Side-chain substitutions in a minibinder against an AsnC/Lrp family protein

The target is a protein containing the ligand binding domain of the AsnC/Lrp transcription regulators. Its site consists of an exposed strand and a neighbouring helix.

Target sequence: MRAFVLVKAVTGKERSMLESLQGIASLEEMHFLFGEYDYILTLEVADTVTLSRLVSSRIRKIPGVAQTVTLLEAPV

Starting minibinder, 92 residues: GPAYQEVFVPLDTDGNGYADGMNVVVDAKAGRIEVLITNNYGMKITREEDIRFIREAIAALEKIEAERDSPEARAFIRELIRFLEVQLAALQ

The predicted pose of the binder on its target:
Amino acid sequence: MRAFVLVKAVTGKERSMLESLQGIASLEEMHFLFGEYDYILTLEVADTVTLSRLVSSRIRKIPGVAQTVTLLEAPV
Amino acid sequence: GPAYQEVFVPLDTDGNGYADGMNVVVDAKAGRIEVLITNNYGMKITREEDIRFIREAIAALEKIEAERDSPEARAFIRELIRFLEVQLAALQ
Repeated sequence: MRAFVLVKAVTGKERSMLESLQGIASLEEMHFLFGEYDYILTLEVADTVTLSRLVSSRIRKIPGVAQTVTLLEAPV
Repeated sequence: GPAYQEVFVPLDTDGNGYADGMNVVVDAKAGRIEVLITNNYGMKITREEDIRFIREAIAALEKIEAERDSPEARAFIRELIRFLEVQLAALQ
């Protein structure tokens, strides 16, 4: 399944945060943003439980990650 | 089923004592089910409140699932329910 994660970085920790994010096997794309959030991540994961664990236990634990927003979508 | 339905779930997904927000929107006019999970919603919740909110959300999602005809929509809602059941089990 595909998910999008918006990331707000801690000022001064962007470089180390980006290096740590690159180590995530499920990460397919990463783009810089202008606005409240600094980066958008595209993730490919097996299911919602796997996604939640990846976000809460790995991405949010990286020094330099201040905030995250996760977005999922499906057709009705 | 209804053309627009919304379920909001305060969850403490990372154990920091603050609710993350999980918002589930079913928009039949747009043809989409959307889920937004935000961290640090700014709401402090207790473990007992977290359990209660999750149970209420599961019940609401089960009702929404029963109202959908699309197998894909039902499967997606079941996956959200499964996710919430895992969260609930971790709290008990």

The binder's third strand pairs with the target's backbone from Thr68 to Val76. Its second helix lies against target Thr48, Val49 and Ser52, as well as Ala74 to Val76. All structures and binding outcomes here are computed; none is measured. Each round changes the working design, the best so far, and is compared with it.

Round 1. What happens when D27I and E34N are made together? Binder Asp27, in the second strand, only grazes target Val76, while Glu34, in the third, sits near the similarly charged target Glu73.

Prediction: The variant is expected to bind more weakly, and it has no reliable placement on the target. Removing a likely repulsion sounds helpful, but the effects of the two substitutions cannot be separated.

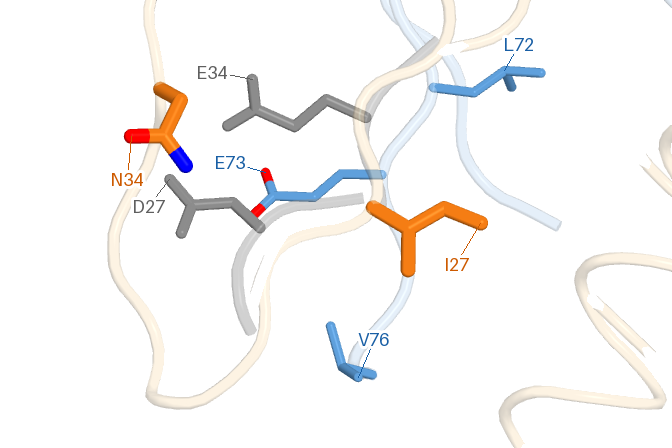
D27I and E34N near target Leu72, Glu73 and Val76, with the variant laid onto the earlier pose, old side chains gray, new ones orange and target residues blue. These views use one predicted model apiece and draw its polar contacts as dashes; the text goes by what most predictions agree on, which may be fewer bonds.

Round 2. What does G31Y do? Binder Gly31, in the third strand, shares a backbone hydrogen bond with target Val76.

Prediction: Modelled affinity is lower, and the binding arrangement becomes uncertain. The position may need glycine's backbone flexibility, or it may lack room for a ring.

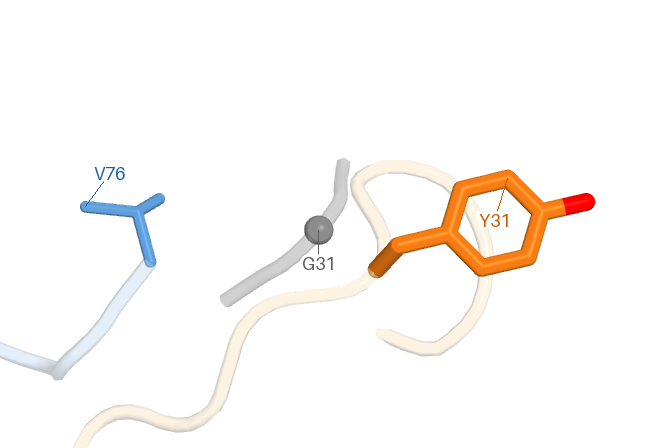
G31Y beside target Val76.

Round 3. Glu72, in the binder's second helix, rests against target Pro75. What follows from reversing its charge with E72R?

Prediction: The reversal is predicted to weaken binding. No dependable complex emerges, and the old contact with an uncharged proline does not explain why.

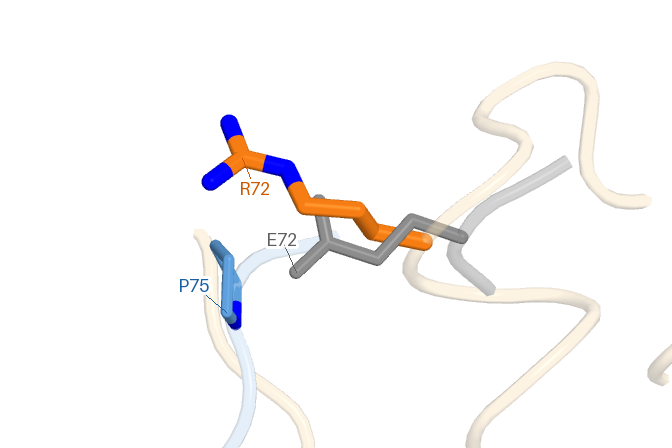
E72R beside target Pro75.

Round 4. What about G31F with N39Q, at opposite ends of the binder's third strand? Gly31 bonds to target Val76, while Asn39 touches target Arg60 and Gln67 and hydrogen bonds to Thr68.

Prediction: Computed affinity is lower, with no clear docking position. The ring at 31 could be enough, given round 2, so glutamine's part is unknown. The starting sequence remains the working design.

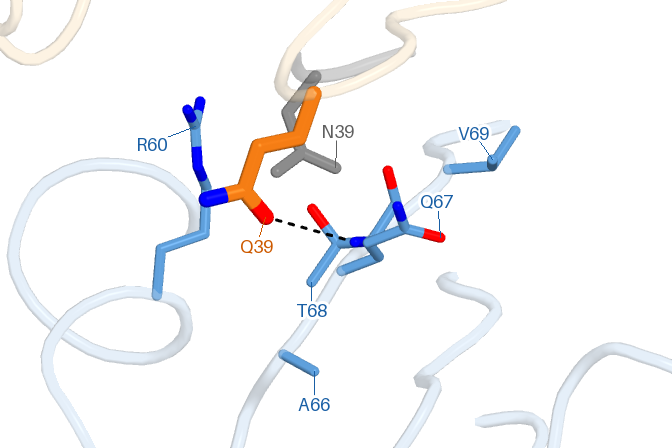
N39Q among target Arg60, Gln67 and Thr68.

Round 5. How does N39D fare? It places an acid of nearly the same shape where binder Asn39 meets target Arg60, Gln67 and Thr68.

Prediction: The variant is predicted to bind much more tightly and becomes the working design. Asp39 keeps the backbone pairing with Thr68 and adds a salt bridge to Arg60. With binder Asp14 and Asp20 already engaging that arginine, it probably completes an acidic cradle around the positive charge.

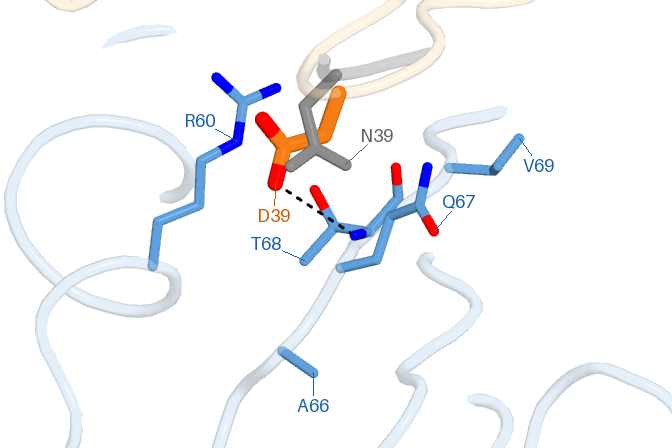
N39D among target Arg60, Gln67 and Thr68.

Round 6. Binder Ser70, in a loop, brushes target Val76. What does the extra methyl group of S70T do?

Prediction: Expected affinity is about the same, and serine stays. Threonine makes equally little contact. Elsewhere, binder Thr38 gains contact with target Val69, and binder Arg82 loses its salt bridge to target Asp47.

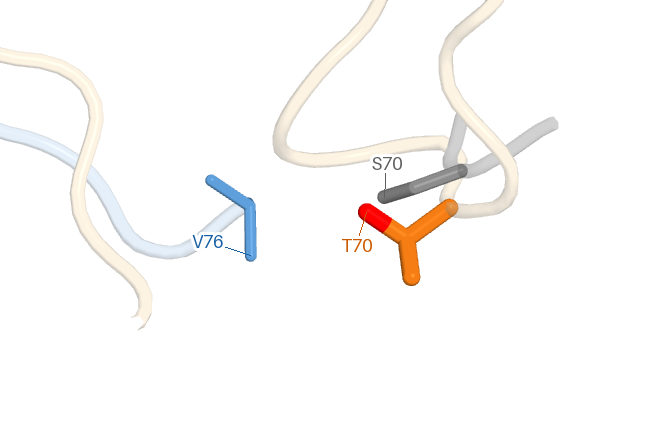
S70T near target Val76.

Round 7. What if two binder arginines change, through R32V and R68K? Arg32, in the third strand, skims target Glu73, Ala74 and Val76, and Arg68, in a loop, just reaches Val76.

Prediction: Modelled binding hardly changes, and neither substitution is kept. Val32 settles against Glu73 while Lys68 stays peripheral, suggesting that neither arginine is essential.

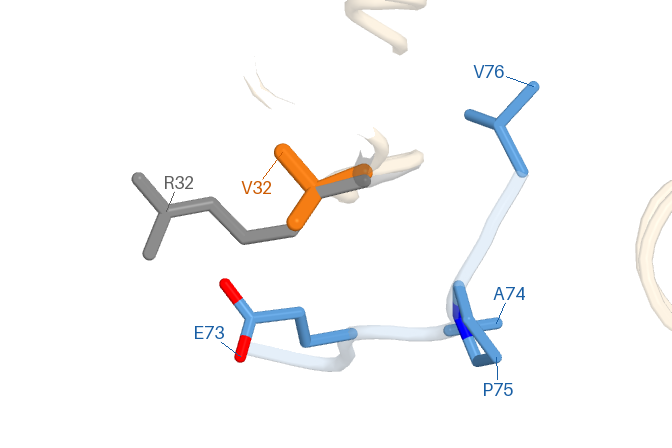
R32V alongside target Glu73 to Val76.

Round 8. Ala73, in the binder's second helix, lies against target Val76. How does A73E affect binding?

Prediction: Computed affinity is far lower, and the binder cannot be placed with confidence. A longer, charged side chain probably fits poorly against the nonpolar valine, where it would have to shed water without gaining a partner.

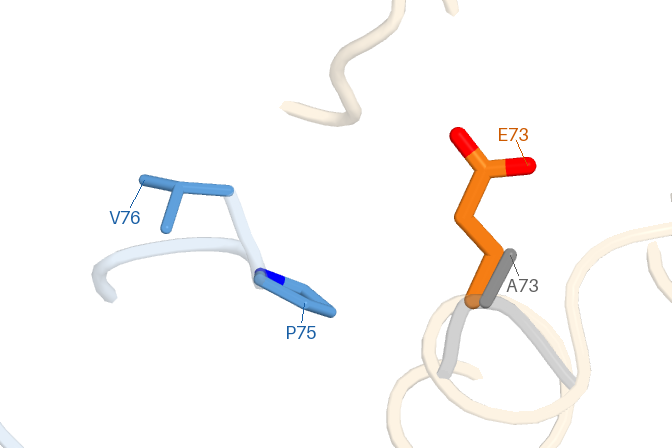
A73E beside target Pro75 and Val76.

Round 9. What comes of D20M in the binder's second strand, where Asp20 forms a salt bridge with target Arg60?

Prediction: This variant is predicted to bind much more weakly and finds no convincing orientation. Methionine cannot replace the charge pairing, which likely helps anchor the binder.

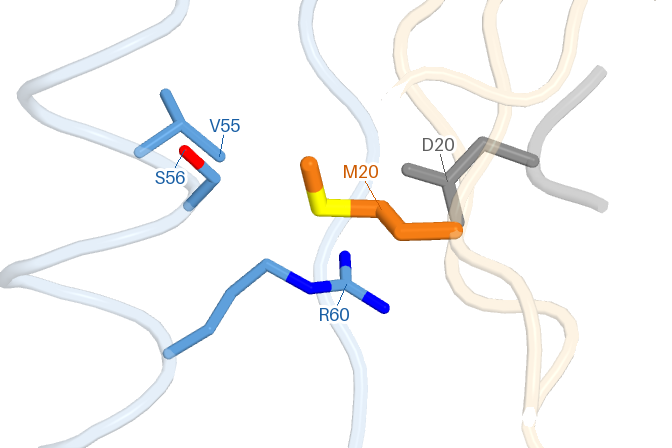
D20M near target Val55, Ser56 and Arg60.

Round 10. Binder Asp39 pairs its charge with target Arg60 and its backbone with Thr68. What is the effect of D39G?

Prediction: Expected affinity falls sharply. Gly39 retains only the backbone bond to Thr68, and the bridge from binder Arg82 to target Asp47 also disappears. Since both glycine and asparagine fall well short of aspartate, the negative charge appears to be what counts, and Asp39 stays.

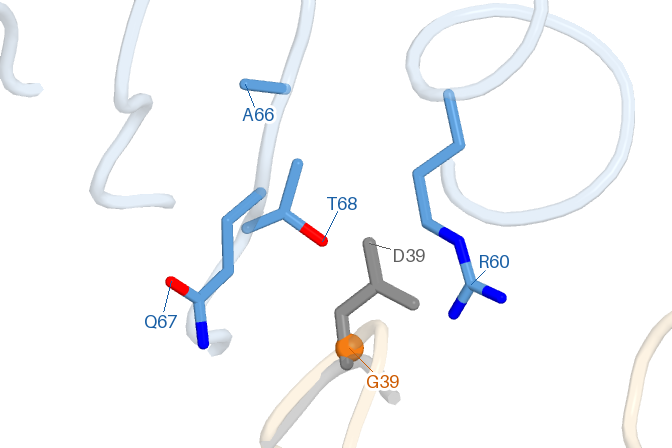
D39G near target Arg60, Gln67 and Thr68.

Round 11. Glu79, in the binder's second helix, touches target Thr48 and hydrogen bonds to its backbone, close to the negative target Asp47. What happens when E79D shortens it by one carbon?

Prediction: The substitution is predicted to strengthen binding greatly and joins the working design. Asp79 keeps the bond to Thr48's backbone, adds one to its side chain and rests against Asp47. The like charges remain close, so the gain probably comes from better hydrogen bond geometry.

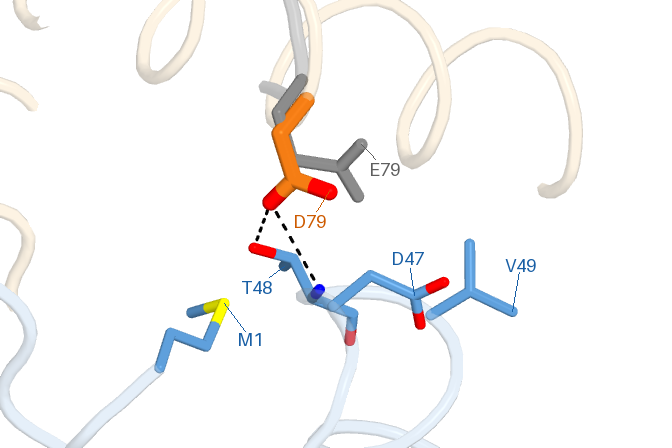
E79D beside target Asp47, Thr48 and Val49.

Round 12. How do L36K and S70T act together? Binder Leu36, in the third strand, contacts target Val69, and Ser70 lightly touches target Val76.

Prediction: Modelled affinity is higher, and both are carried forward. Lys36 spans target Val69 and Leu71, while Thr70 remains marginal. Because S70T alone makes little difference in round 6, lysine is the likelier cause, perhaps laying its long hydrocarbon stem across both nonpolar residues.

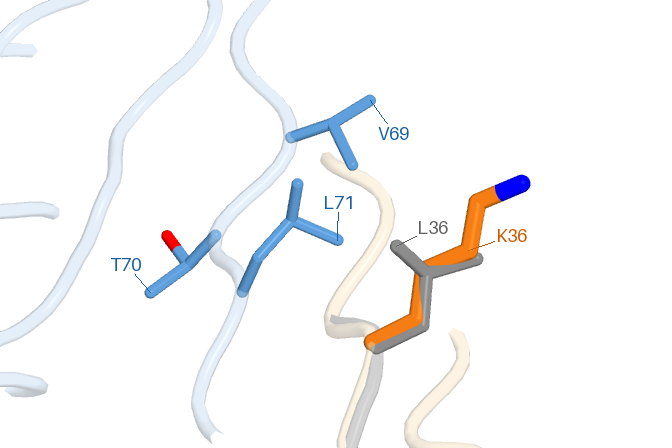
L36K alongside target Val69, Thr70 and Leu71.

Round 13. What results from D20E with F83N? Binder Asp20 bridges to target Arg60, and Phe83, in the second helix, covers target Thr48, Val49 and Ser52.

Prediction: The pair is predicted to weaken binding and is set aside. Glu20 preserves the salt bridge and Asn83 hydrogen bonds to Thr48 and Ser52, but binder Val86 loses contact with Val49. Reduced nonpolar packing may be responsible, though the longer acid could contribute.

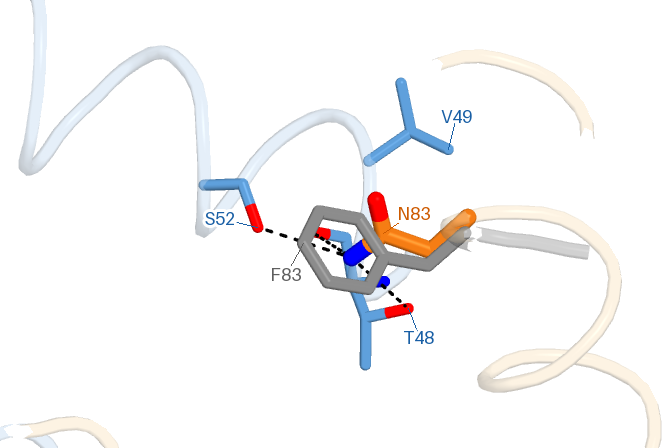
F83N facing target Thr48, Val49 and Ser52.

Round 14. Ala57, in the binder's first helix, has no consistent contact with the target. What does A57G do?

Prediction: Computed affinity is essentially unchanged, and alanine is retained. Gly57 is likewise away from the interface, and glycine's tendency to loosen helices shows no clear cost here.

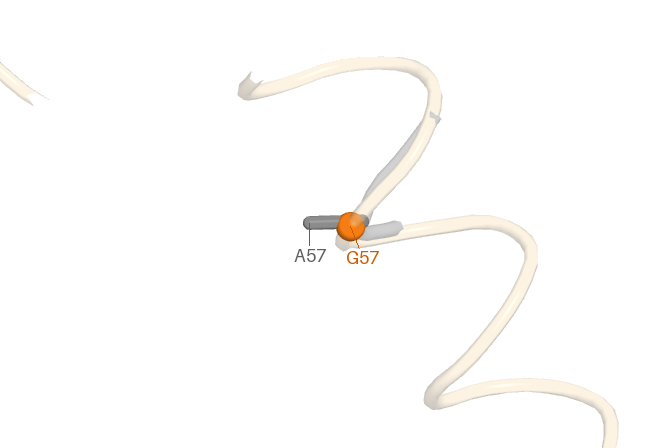
A57G, with no target residue close enough to draw.

Round 15. Binder Ile33, in the third strand, pairs its backbone with target Ala74 and leans on Val76. How does another nonpolar residue, introduced by I33F, compare?

Prediction: The variant is expected to bind far more weakly. Phe33 touches Ala74 but loses both original interactions. Binder Gly31 also loses its bond to target Val76, and binder Arg32 loses a salt bridge it makes with target Glu73 in the working design. The bulky ring seems to pry this end of the strand away.

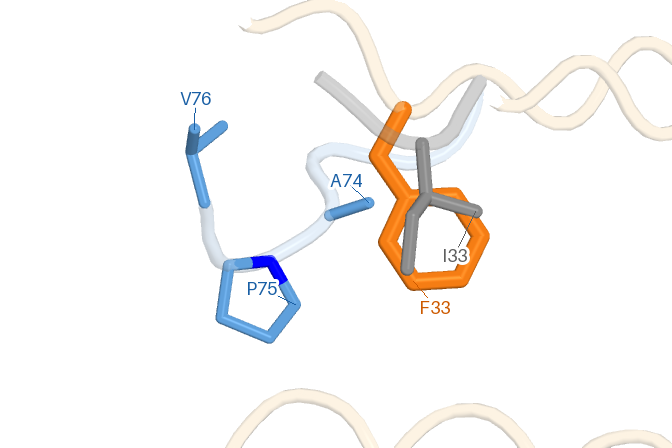
I33F beside target Ala74, Pro75 and Val76.

Round 16. And the same exchange further along the strand, I37F? Binder Ile37 shares a backbone hydrogen bond with target Thr70.

Prediction: Modelled affinity stays level, so isoleucine remains. Phe37 keeps the bond and adds contact with target Thr48 and Thr70. There appears to be room for a ring, but the added contact brings no clear benefit.

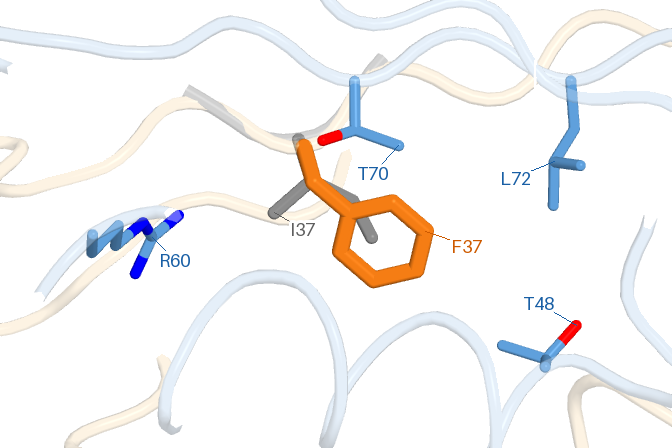
I37F among target Thr48, Arg60, Thr70 and Leu72.

Round 17. What does F83L do where binder Phe83 meets target Thr48, Val49 and Ser52?

Prediction: The variant is predicted to bind about as tightly, and phenylalanine stays. Leu83 holds Thr48 and Val49, while binder Phe76 gains contact with target Met1. Binder Val86 again parts from Val49, so that loss alone is unlikely to explain round 13.

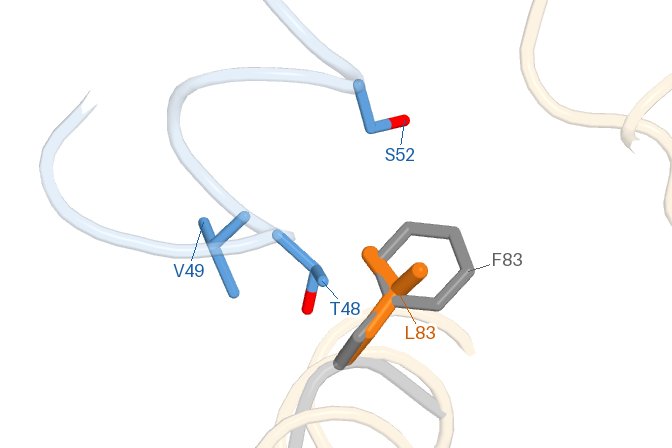
F83L facing target Thr48, Val49 and Ser52.

The best design overall is the one from round 12, carrying L36K, N39D, S70T and E79D. Its interface is modelled with confidence, and its predicted affinity is far higher than that of the start.

Final sequence: GPAYQEVFVPLDTDGNGYADGMNVVVDAKAGRIEVKITDNYGMKITREEDIRFIREAIAALEKIEAERDTPEARAFIRDLIRFLEVQLAALQ

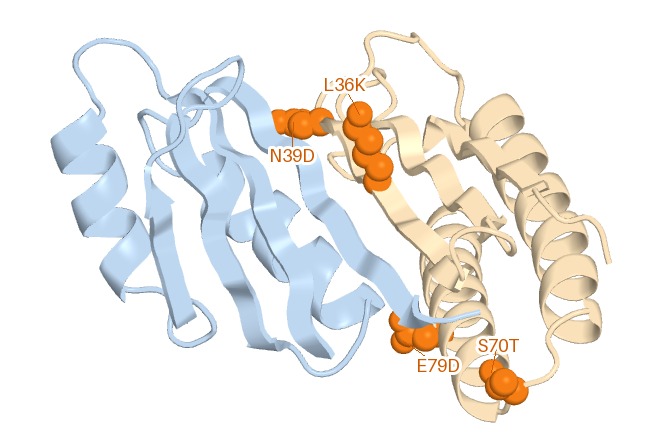
The whole final complex, with the target pale blue, the binder pale orange and the side chains that differ from the start as orange spheres.

What, then, does this target want? The predictions favor a binder strand paired along target Thr68 to Val76, with acids gathered around target Arg60, particularly aspartates at binder positions 20 and 39. They also favor a short acid at binder position 79 to hydrogen bond with target Thr48, and probably lysine at 36 to reach across target Val69 and Leu71. Binder position 83 accepts phenylalanine or leucine, and 37 accepts isoleucine or phenylalanine.

Near target Pro75 and Val76, the predictions favor keeping binder Gly31, Ile33, Glu72 and Ala73. They argue against aromatic rings at 31 or 33, arginine at 72, glutamate at 73, and removing the negative charge at 20 or 39.